# Single mutations in a nanobody against a PepSY domain-containing protein

The target is a PepSY domain-containing protein from Marinobacterium, and the binder is a nanobody, with residues numbered sequentially along each chain shown.

Target sequence: MKTLLTSLLLSTAVIASPAFAGDKCDVPKDEWQSEQAFRDAVAAKGWEIKKFKIDDGCYEIYGYDEKDRRVEAYFDPKSFDIVKMELED

Starting nanobody: QVQLVESGGGLVQAGGSLRLACIASGRTSSIRISAWFRQAPGKEREFVAAIRVSRGSTYYGESVKGRFTISRDNAKNTVYLQMNRLKPEDTAVYFCAALAATGSYSDPYGYRWFWGQGTQVTVSS

The two are predicted to dock like this:
Amino acid sequence: MKTLLTSLLLSTAVIASPAFAGDKCDVPKDEWQSEQAFRDAVAAKGWEIKKFKIDDGCYEIYGYDEKDRRVEAYFDPKSFDIVKMELED
Amino acid sequence: QVQLVESGGGLVQAGGSLRLACIASGRTSSIRISAWFRQAPGKEREFVAAIRVSRGSTYYGESVKGRFTISRDNAKNTVYLQMNRLKPEDTAVYFCAALAATGSYSDPYGYRWFWGQGTQVTVSS
């Protein structure tokens, strides 16, 4: 006679990260890579930064892309993926 | 297509200087950015410096800022990396790179990085 223990998997709700509602990026601040790492990564993609700021929880830049086009772009501060990008004529 | 050939690598004592050169050939008029990268044994390739052809603007990685200078001689299709106050941590294979037109039928307006073969720089203590 074998006793079978029925495992009840309790799914605990994962508490949402502290990102603010409406931000373009919702990465917790302790997971952000440094601004210098970001600038190096952007330069390695062939982009030039003219203005840098932090906005909507993202790294935001104005500058030139790899094709020398004027751009405004928002980057995830952990992955450095482009979240939003706009060309300026 | 663009072909890149590096020169000027070698062995140098800590605190010394070296000047690397990279000569471009082929469709060099399509080059928009010239750059240097480096790779130490067991590490990922690291960005070192870049110069944009159209404006001459430069960017340097944090570990080399103030010690290295990138420059370009357009008449010779040559890009230089002046390396001063060298440290053992600068030991790596240095790669010249150019962001230039692909020349591909499937991507006729695309740009990509073209790479040289690399030149060894060794900094002894």

Every verdict on binding below comes from a computed score of a predicted interface, and the structures are predicted too; nothing here has been measured.

## Tryptophan 113 to phenylalanine

Characterise the binding outcome of mutating the nanobody's tryptophan 113 to phenylalanine in the starting design, which is the first best design so far.

Impaired binding is predicted, and the starting design stays the best. Trp113 sits in CDR3, where its side chain hydrogen-bonds to the backbone of the target's Ala44. For the phenylalanine variant the model gives no firm placement at the interface, so no new contacts can be read. A likely reason for the loss is that phenylalanine keeps an aromatic ring but has no polar group in its side chain, so it cannot replace that hydrogen bond.

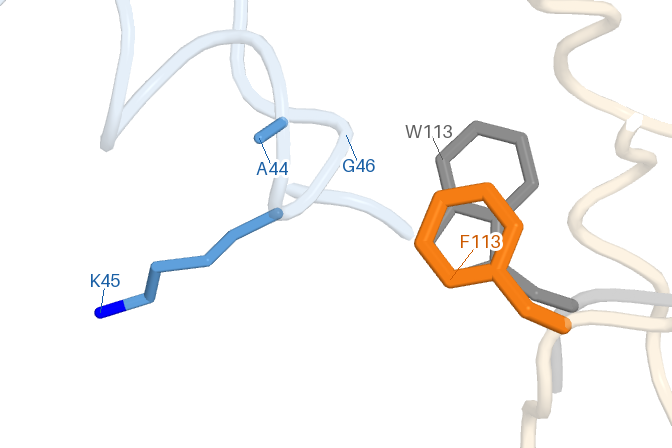
Tryptophan 113 to phenylalanine, with the old side chain in gray, the new one in orange and the target's Ala44, Lys45 and Gly46 in blue. Dashes in these pictures mark polar contacts in a single prediction; the text counts only contacts that most of the models share.

## Arginine 52 to lysine

Is the variant with arginine 52 changed to lysine expected to keep, gain or lose binding to the target?

It is likely to lose binding, and by a large margin, so Arg52 is kept. This CDR2 residue does several jobs at once in the best design so far. Its side chain hydrogen-bonds to the backbone of the target's Gly46 and Asp65, and it forms salt bridges with Glu48 and Asp68. The lysine variant has no dependable predicted pose. Since lysine carries the same positive charge, charge alone does not seem to be enough here. Arginine's larger polar group can make more hydrogen bonds at once, which probably matters at a position with so many partners.

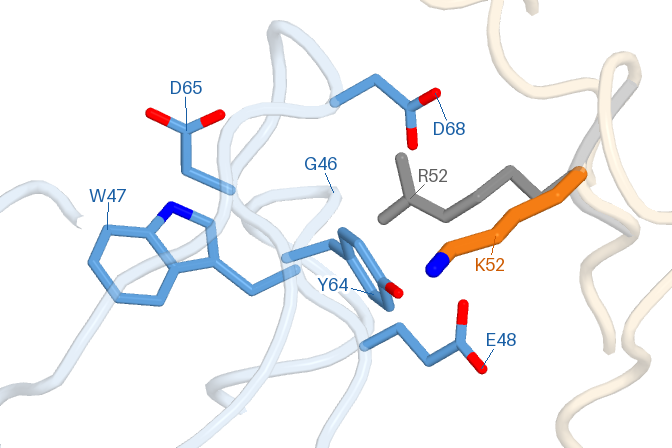
Arginine 52 to lysine, laid onto the earlier design's pose, with the target's Gly46, Trp47, Glu48, Tyr64, Asp65 and Asp68.

## Arginine 32 to serine

How is the predicted favourability of binding affected by mutating arginine 32 to serine?

It is essentially unaffected, according to the prediction, and the best design so far keeps its arginine. Arg32, in CDR1, lies against the target's Lys67. Ser32 instead hydrogen-bonds through its side chain to the backbone of the target's Glu66, and elsewhere the backbone of the nanobody's Tyr109 gains a hydrogen bond to Lys67. The contacts change while the outcome does not. Perhaps the new polar contacts make up for the lost arginine, whose positive charge had a like charge for a neighbour in any case.

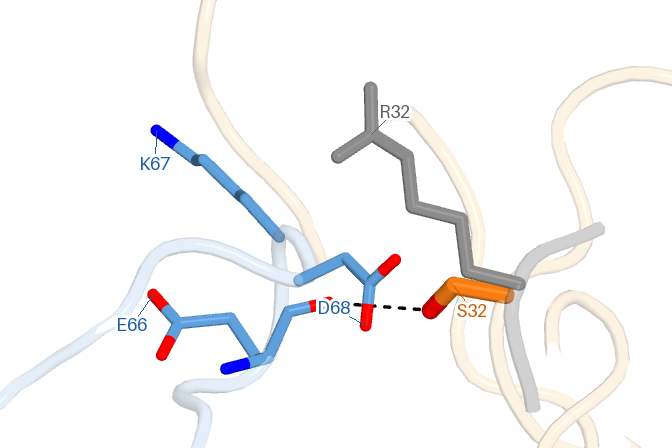
Arginine 32 to serine, with the target's Glu66, Lys67 and Asp68.

## Arginine 55 to threonine

Characterise the binding outcome of mutating arginine 55 to threonine.

Impaired binding is the prediction, and the mutation is not carried forward. Arg55 is another CDR2 arginine. It forms salt bridges with the target's Glu48 and Asp68, the same two acids that Arg52 engages, and it also rests on Tyr64. With threonine in its place, the predicted complex is too uncertain to show what the new side chain does. Threonine is uncharged, so it cannot form either salt bridge, and this is the probable source of the loss.

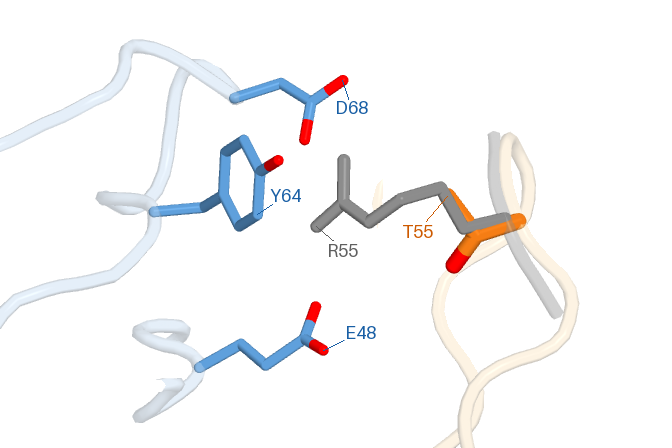
Arginine 55 to threonine, laid onto the earlier design's pose, with the target's Glu48, Tyr64 and Asp68.

## Tyrosine 111 to glutamate

Would the variant with tyrosine 111 changed to glutamate be expected to keep, gain or lose binding?

It is expected to lose binding, so Tyr111 remains. This CDR3 tyrosine lies against the target's Lys67. Glutamate might look attractive beside a lysine, because the charges are opposite, yet the model cannot place the variant with confidence and no salt bridge can be claimed. One plausible reading is that the broad aromatic side chain covers the lysine in a way that the smaller, charged glutamate does not.

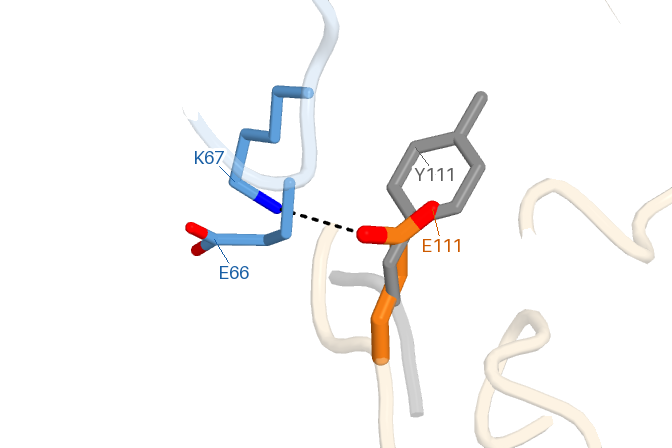
Tyrosine 111 to glutamate, with the target's Glu66 and Lys67.

## Arginine 55 to methionine

How does mutating arginine 55 to methionine affect the predicted favourability of binding?

It goes down, and the predicted drop is large; the arginine stays. The contacts at stake are again the salt bridges with the target's Glu48 and Asp68 and the packing against Tyr64. Methionine is a long side chain, so this variant keeps much of the reach of arginine while removing its charge. No trustworthy pose emerges. The result fits the idea that the positive charge matters at this position, and that length without charge does not replace it.

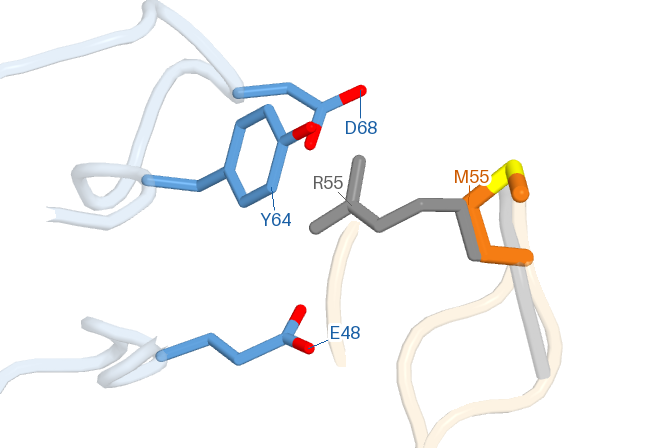
Arginine 55 to methionine, laid onto the earlier design's pose, with the target's Glu48, Tyr64 and Asp68.

## Arginine 55 to serine

Characterise the binding outcome of mutating arginine 55 to serine.

Strongly impaired binding is predicted, and the best design so far is unchanged. Serine is small and polar but uncharged, so the salt bridges with the target's Glu48 and Asp68 are again unavailable to it. The predicted pose is not clear enough to reveal any substitute contact. Loss of charge can account for the direction of the result, as it can for threonine and methionine. It does not explain why serine is predicted to fare worse than the closely similar threonine, and the contacts offer no answer.

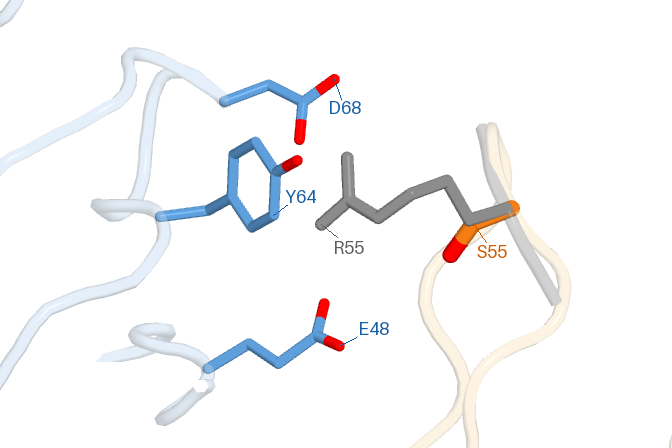
Arginine 55 to serine, laid onto the earlier design's pose, with the target's Glu48, Tyr64 and Asp68.

## Tyrosine 59 to isoleucine

Is the variant with tyrosine 59 changed to isoleucine likely to keep, gain or lose binding?

It is likely to lose binding, with a large predicted effect, and Tyr59 is retained. In CDR2, this tyrosine combines two kinds of contact. Its side chain hydrogen-bonds to the target's Gln36 and Asp40, including the backbone of Asp40, and it packs against Arg39, Asp40 and Ala43. The isoleucine variant yields no settled pose. Isoleucine is hydrophobic but has neither an aromatic ring nor a hydroxyl group, so it probably cannot meet the polar half of this role.

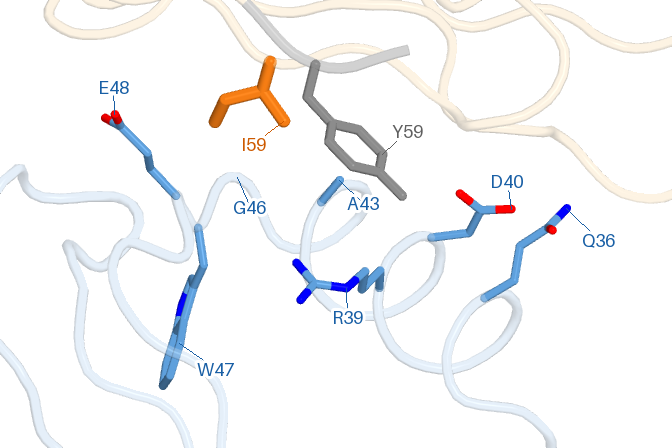
Tyrosine 59 to isoleucine, with the target's Gln36, Arg39, Asp40, Ala43, Gly46, Trp47 and Glu48.

## Tyrosine 109 to histidine

How is the predicted favourability of binding affected by mutating tyrosine 109 to histidine?

It is predicted to be about the same, so the best design so far keeps its tyrosine. Tyr109, in CDR3, only grazes the target's Lys67. In the variant, the backbone of His109 hydrogen-bonds to Lys67. That contact does not come from the histidine side chain, and gaining it brings no clear predicted benefit. The small effect is unsurprising if the original side chain was contributing little.

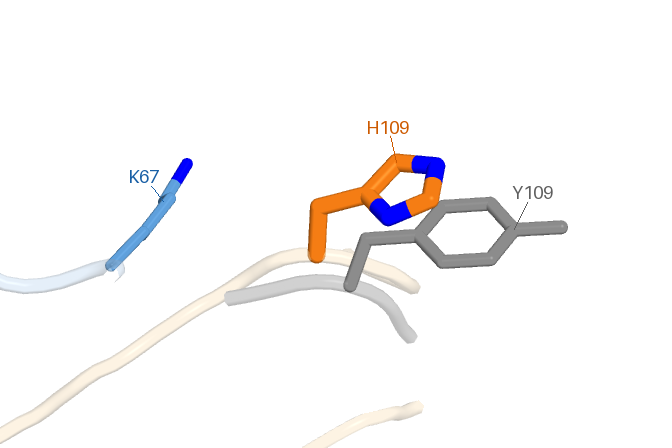
Tyrosine 109 to histidine, with the target's Lys67.

## Arginine 32 to phenylalanine

Characterise the binding outcome of mutating arginine 32 to phenylalanine.

Binding is predicted to be severely impaired, and the mutation is set aside. Arg32 lies against the target's Lys67, and serine was tolerated in its place while hydrogen-bonding to the backbone of Glu66. Phenylalanine leaves the model without a convincing pose. Its side chain is large, hydrophobic and unable to hydrogen-bond, which may suit a site next to a charged lysine and an exposed backbone partner poorly.

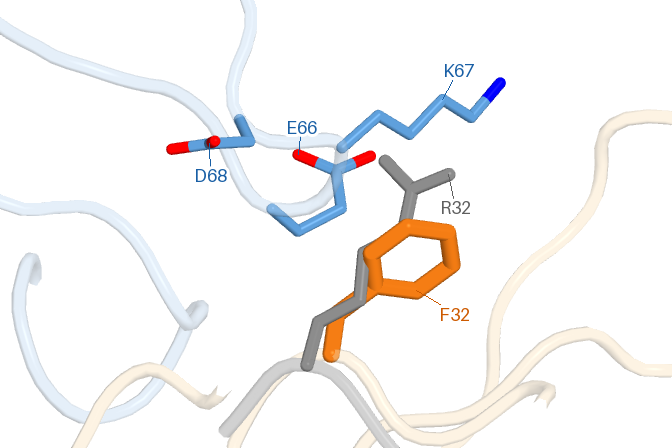
Arginine 32 to phenylalanine, with the target's Glu66, Lys67 and Asp68.

## Tyrosine 109 to arginine

Is the variant with tyrosine 109 changed to arginine expected to keep, gain or lose binding?

It is likely to keep it, with no clear predicted difference, and Tyr109 stays. As with histidine, the backbone of residue 109 now hydrogen-bonds to the target's Lys67, where the tyrosine had made only slight contact. Arginine brings a positive charge close to a positively charged lysine, yet no penalty appears in the prediction. The simplest inference is that the side chain at 109 matters little, since two quite different replacements give the same result.

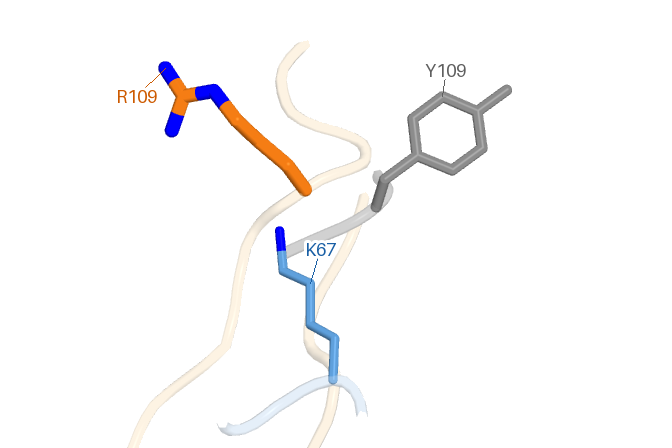
Tyrosine 109 to arginine, with the target's Lys67.

## Arginine 32 to isoleucine

How does the predicted favourability of binding respond when arginine 32 is mutated to isoleucine?

It goes down, by prediction, and the arginine is kept. The contact given up is the packing on the target's Lys67, and the isoleucine variant has no reliable pose from which to read a replacement. Like phenylalanine, isoleucine is hydrophobic and cannot hydrogen-bond through its side chain, which probably counts against it here. The predicted loss is smaller than for phenylalanine, though the contacts do not show why.

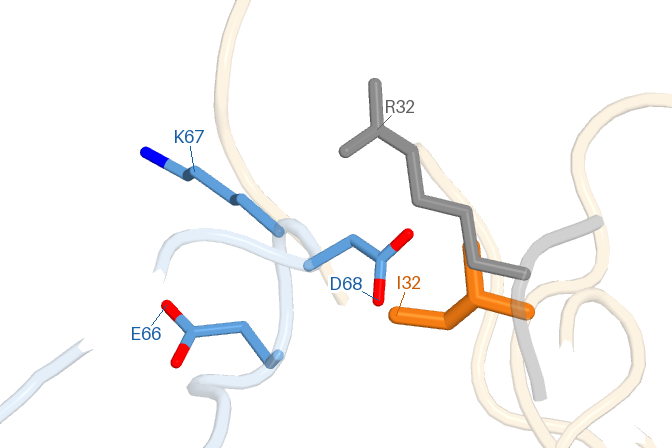
Arginine 32 to isoleucine, with the target's Glu66, Lys67 and Asp68.

## Arginine 32 to asparagine

Characterise the binding outcome of mutating arginine 32 to asparagine.

Improved binding is predicted, and this variant becomes the best design so far, so Asn32 is carried forward. The Asn32 side chain hydrogen-bonds to the backbone of the target's Glu66, and the backbone of Tyr109 gains a hydrogen bond to Lys67. A small, neutral, polar side chain seems to suit this site. Still, serine showed the same contacts without a predicted gain, so they cannot explain why asparagine does better.

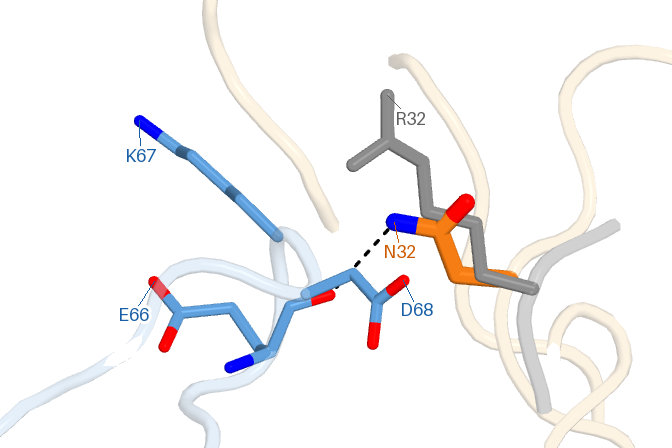
Arginine 32 to asparagine, with the target's Glu66, Lys67 and Asp68.

## Leucine 99 to isoleucine

With Asn32 in place, is the variant with leucine 99 changed to isoleucine likely to keep, gain or lose binding?

It is likely to gain binding, and the predicted gain is large. Ile99 joins Asn32 in the best design so far. Leu99, in CDR3, packs against the target's Glu66, and Ile99 does the same. The one added contact is elsewhere: the nanobody's Ile33, in CDR1, now also touches Glu66. Leucine and isoleucine have the same size and similar hydrophobicity, differing only in where the side chain branches. That shape change may help the two loops fit together on the target, but the contacts alone do not account for so large an effect.

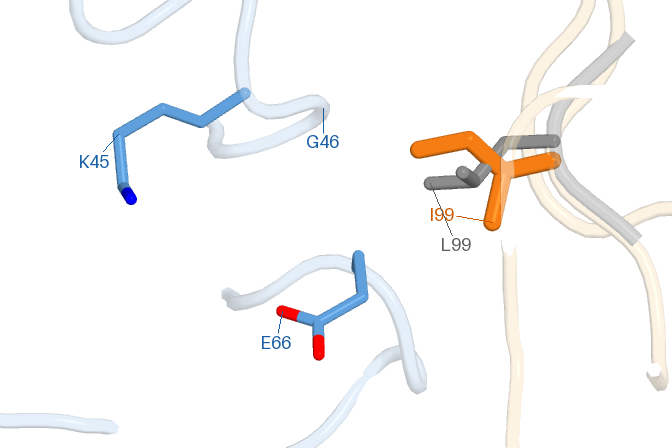
Leucine 99 to isoleucine, with the target's Lys45, Gly46 and Glu66.

## Arginine 52 to asparagine

How is the predicted favourability of binding affected by mutating arginine 52 to asparagine in this improved design?

It goes down sharply, according to the prediction, and Arg52 remains. In the current best design, its side chain hydrogen-bonds to the backbone of the target's Gly46, Tyr64 and Asp65, packs on Glu48, and forms salt bridges with Glu48 and Asp68. The asparagine variant has no well-defined pose. Asparagine can hydrogen-bond, but it is shorter and uncharged, so it probably cannot cover this set of partners. Lysine kept the charge and also failed in prediction, which suggests that arginine's combination of features is needed.

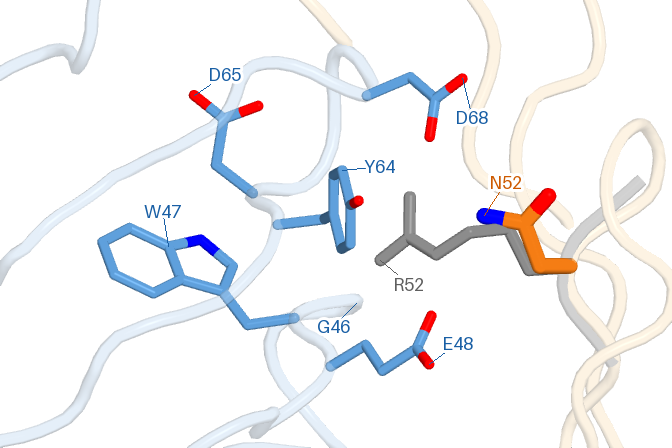
Arginine 52 to asparagine, laid onto the earlier design's pose, with the target's Gly46, Trp47, Glu48, Tyr64, Asp65 and Asp68.

## Isoleucine 33 to valine

Characterise the binding outcome of mutating isoleucine 33 to valine.

Improved binding is predicted, and Val33 is carried forward alongside Asn32 and Ile99. Ile33, in CDR1, packs on the target's Gly46 and Glu66. Val33 has only a faint contact with Gly46, so the residue itself touches the target less than before. Meanwhile Trp113 gains packing on Gly46. Valine is slightly smaller than isoleucine, and the space it frees may let the tryptophan come into play, though this is only an inference.

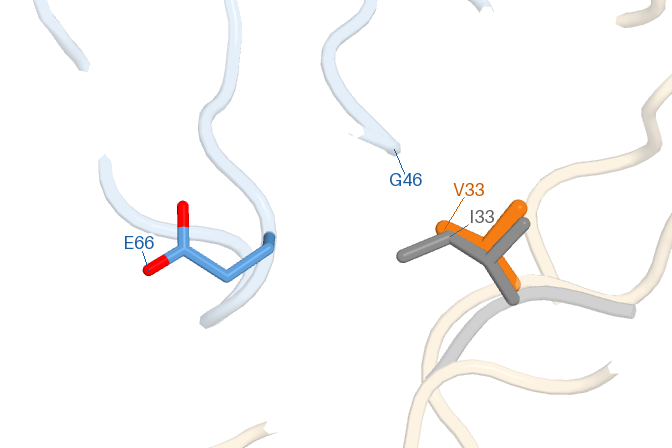
Isoleucine 33 to valine, with the target's Gly46 and Glu66.

## Arginine 52 to isoleucine

Would the variant with arginine 52 changed to isoleucine be expected to keep, gain or lose binding?

It is expected to lose binding, again by a large margin, and the best design so far stands. The arginine's hydrogen bonds to the backbone of the target's Gly46, Tyr64 and Asp65 and its salt bridges with Glu48 and Asp68 all depend on a polar, charged side chain. Isoleucine is neither, and the model finds no secure pose for it. A hydrophobic group is probably a poor partner for two acids.

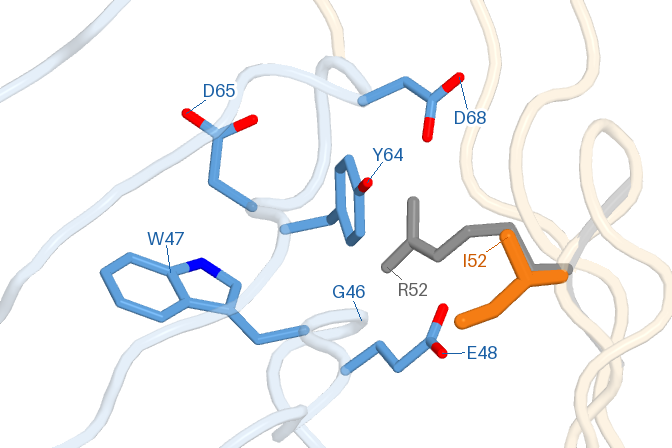
Arginine 52 to isoleucine, laid onto the earlier design's pose, with the target's Gly46, Trp47, Glu48, Tyr64, Asp65 and Asp68.

## Serine 57 to proline

How does mutating serine 57 to proline affect the predicted favourability of binding?

It goes down, by prediction, so Ser57 is kept. This CDR2 serine hydrogen-bonds to the target's Glu48. Pro57 still packs on Glu48, but the hydrogen bond is gone. Proline's side chain has no polar group, so contact remains without the polar interaction, and that is the likely reason for the loss.

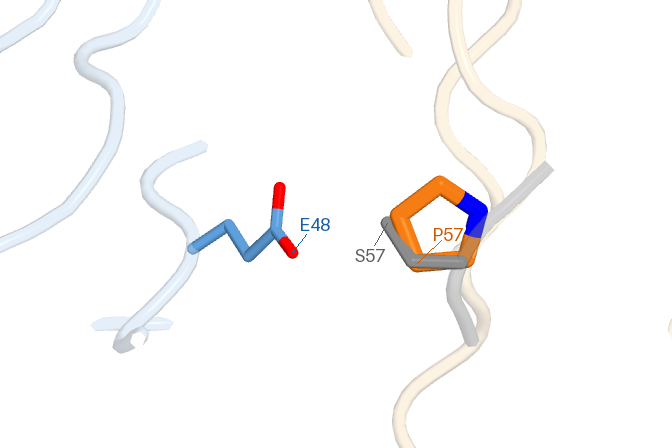
Serine 57 to proline, with the target's Glu48.

## The resulting design

The best design overall carries three mutations: arginine 32 to asparagine, leucine 99 to isoleucine and isoleucine 33 to valine. It is predicted to bind far better than the starting nanobody, with a confident modelled interface.

Final nanobody: QVQLVESGGGLVQAGGSLRLACIASGRTSSINVSAWFRQAPGKEREFVAAIRVSRGSTYYGESVKGRFTISRDNAKNTVYLQMNRLKPEDTAVYFCAAIAATGSYSDPYGYRWFWGQGTQVTVSS

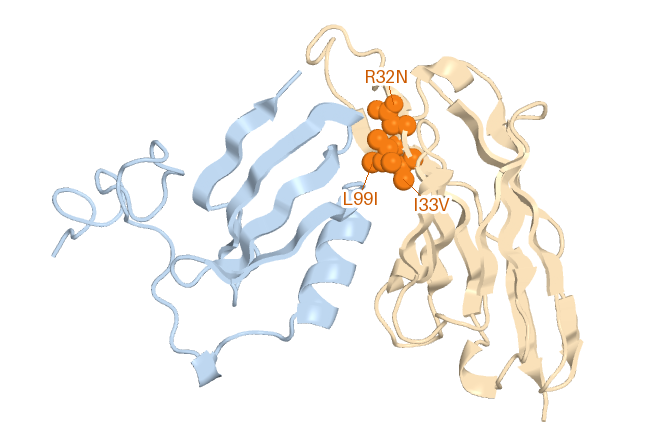
The whole final complex, with the target in pale blue, the nanobody in pale orange and the side chains that differ from the start as orange spheres.

## What this target wants from a binder

The predictions favor a positively charged CDR2 facing the target's acids, Glu48 and Asp68. Position 52 should stay arginine: lysine, asparagine and isoleucine are all predicted to lose heavily. Position 55 also favors arginine, since threonine, serine and methionine all lose the charge and all fare worse. Next to them, Ser57 is best left able to hydrogen-bond to Glu48, judging by the one replacement tried. Tyr59 appears to need both its ring and its hydroxyl group for the target's helical residues around Asp40, although only isoleucine was tested there.

Near the target's Glu66 and Lys67, position 32 favors a small polar side chain. Asparagine is predicted to help and serine to be neutral, while phenylalanine and isoleucine are best avoided. Tyr111 should keep its aromatic side chain over Lys67 rather than become glutamate, and Trp113 should not be reduced to phenylalanine. Position 109 accepts tyrosine, histidine or arginine about equally, so it offers freedom but little expected gain.

The hydrophobic positions 99 and 33 respond to small changes in shape. Isoleucine at 99 and valine at 33 are each predicted to help, but each was tried only on top of the earlier changes, so their value in other backgrounds is unknown. Phe37, Phe47, Ser54 and Glu62 also contact the target in the final model, but none was mutated, so their importance remains untested.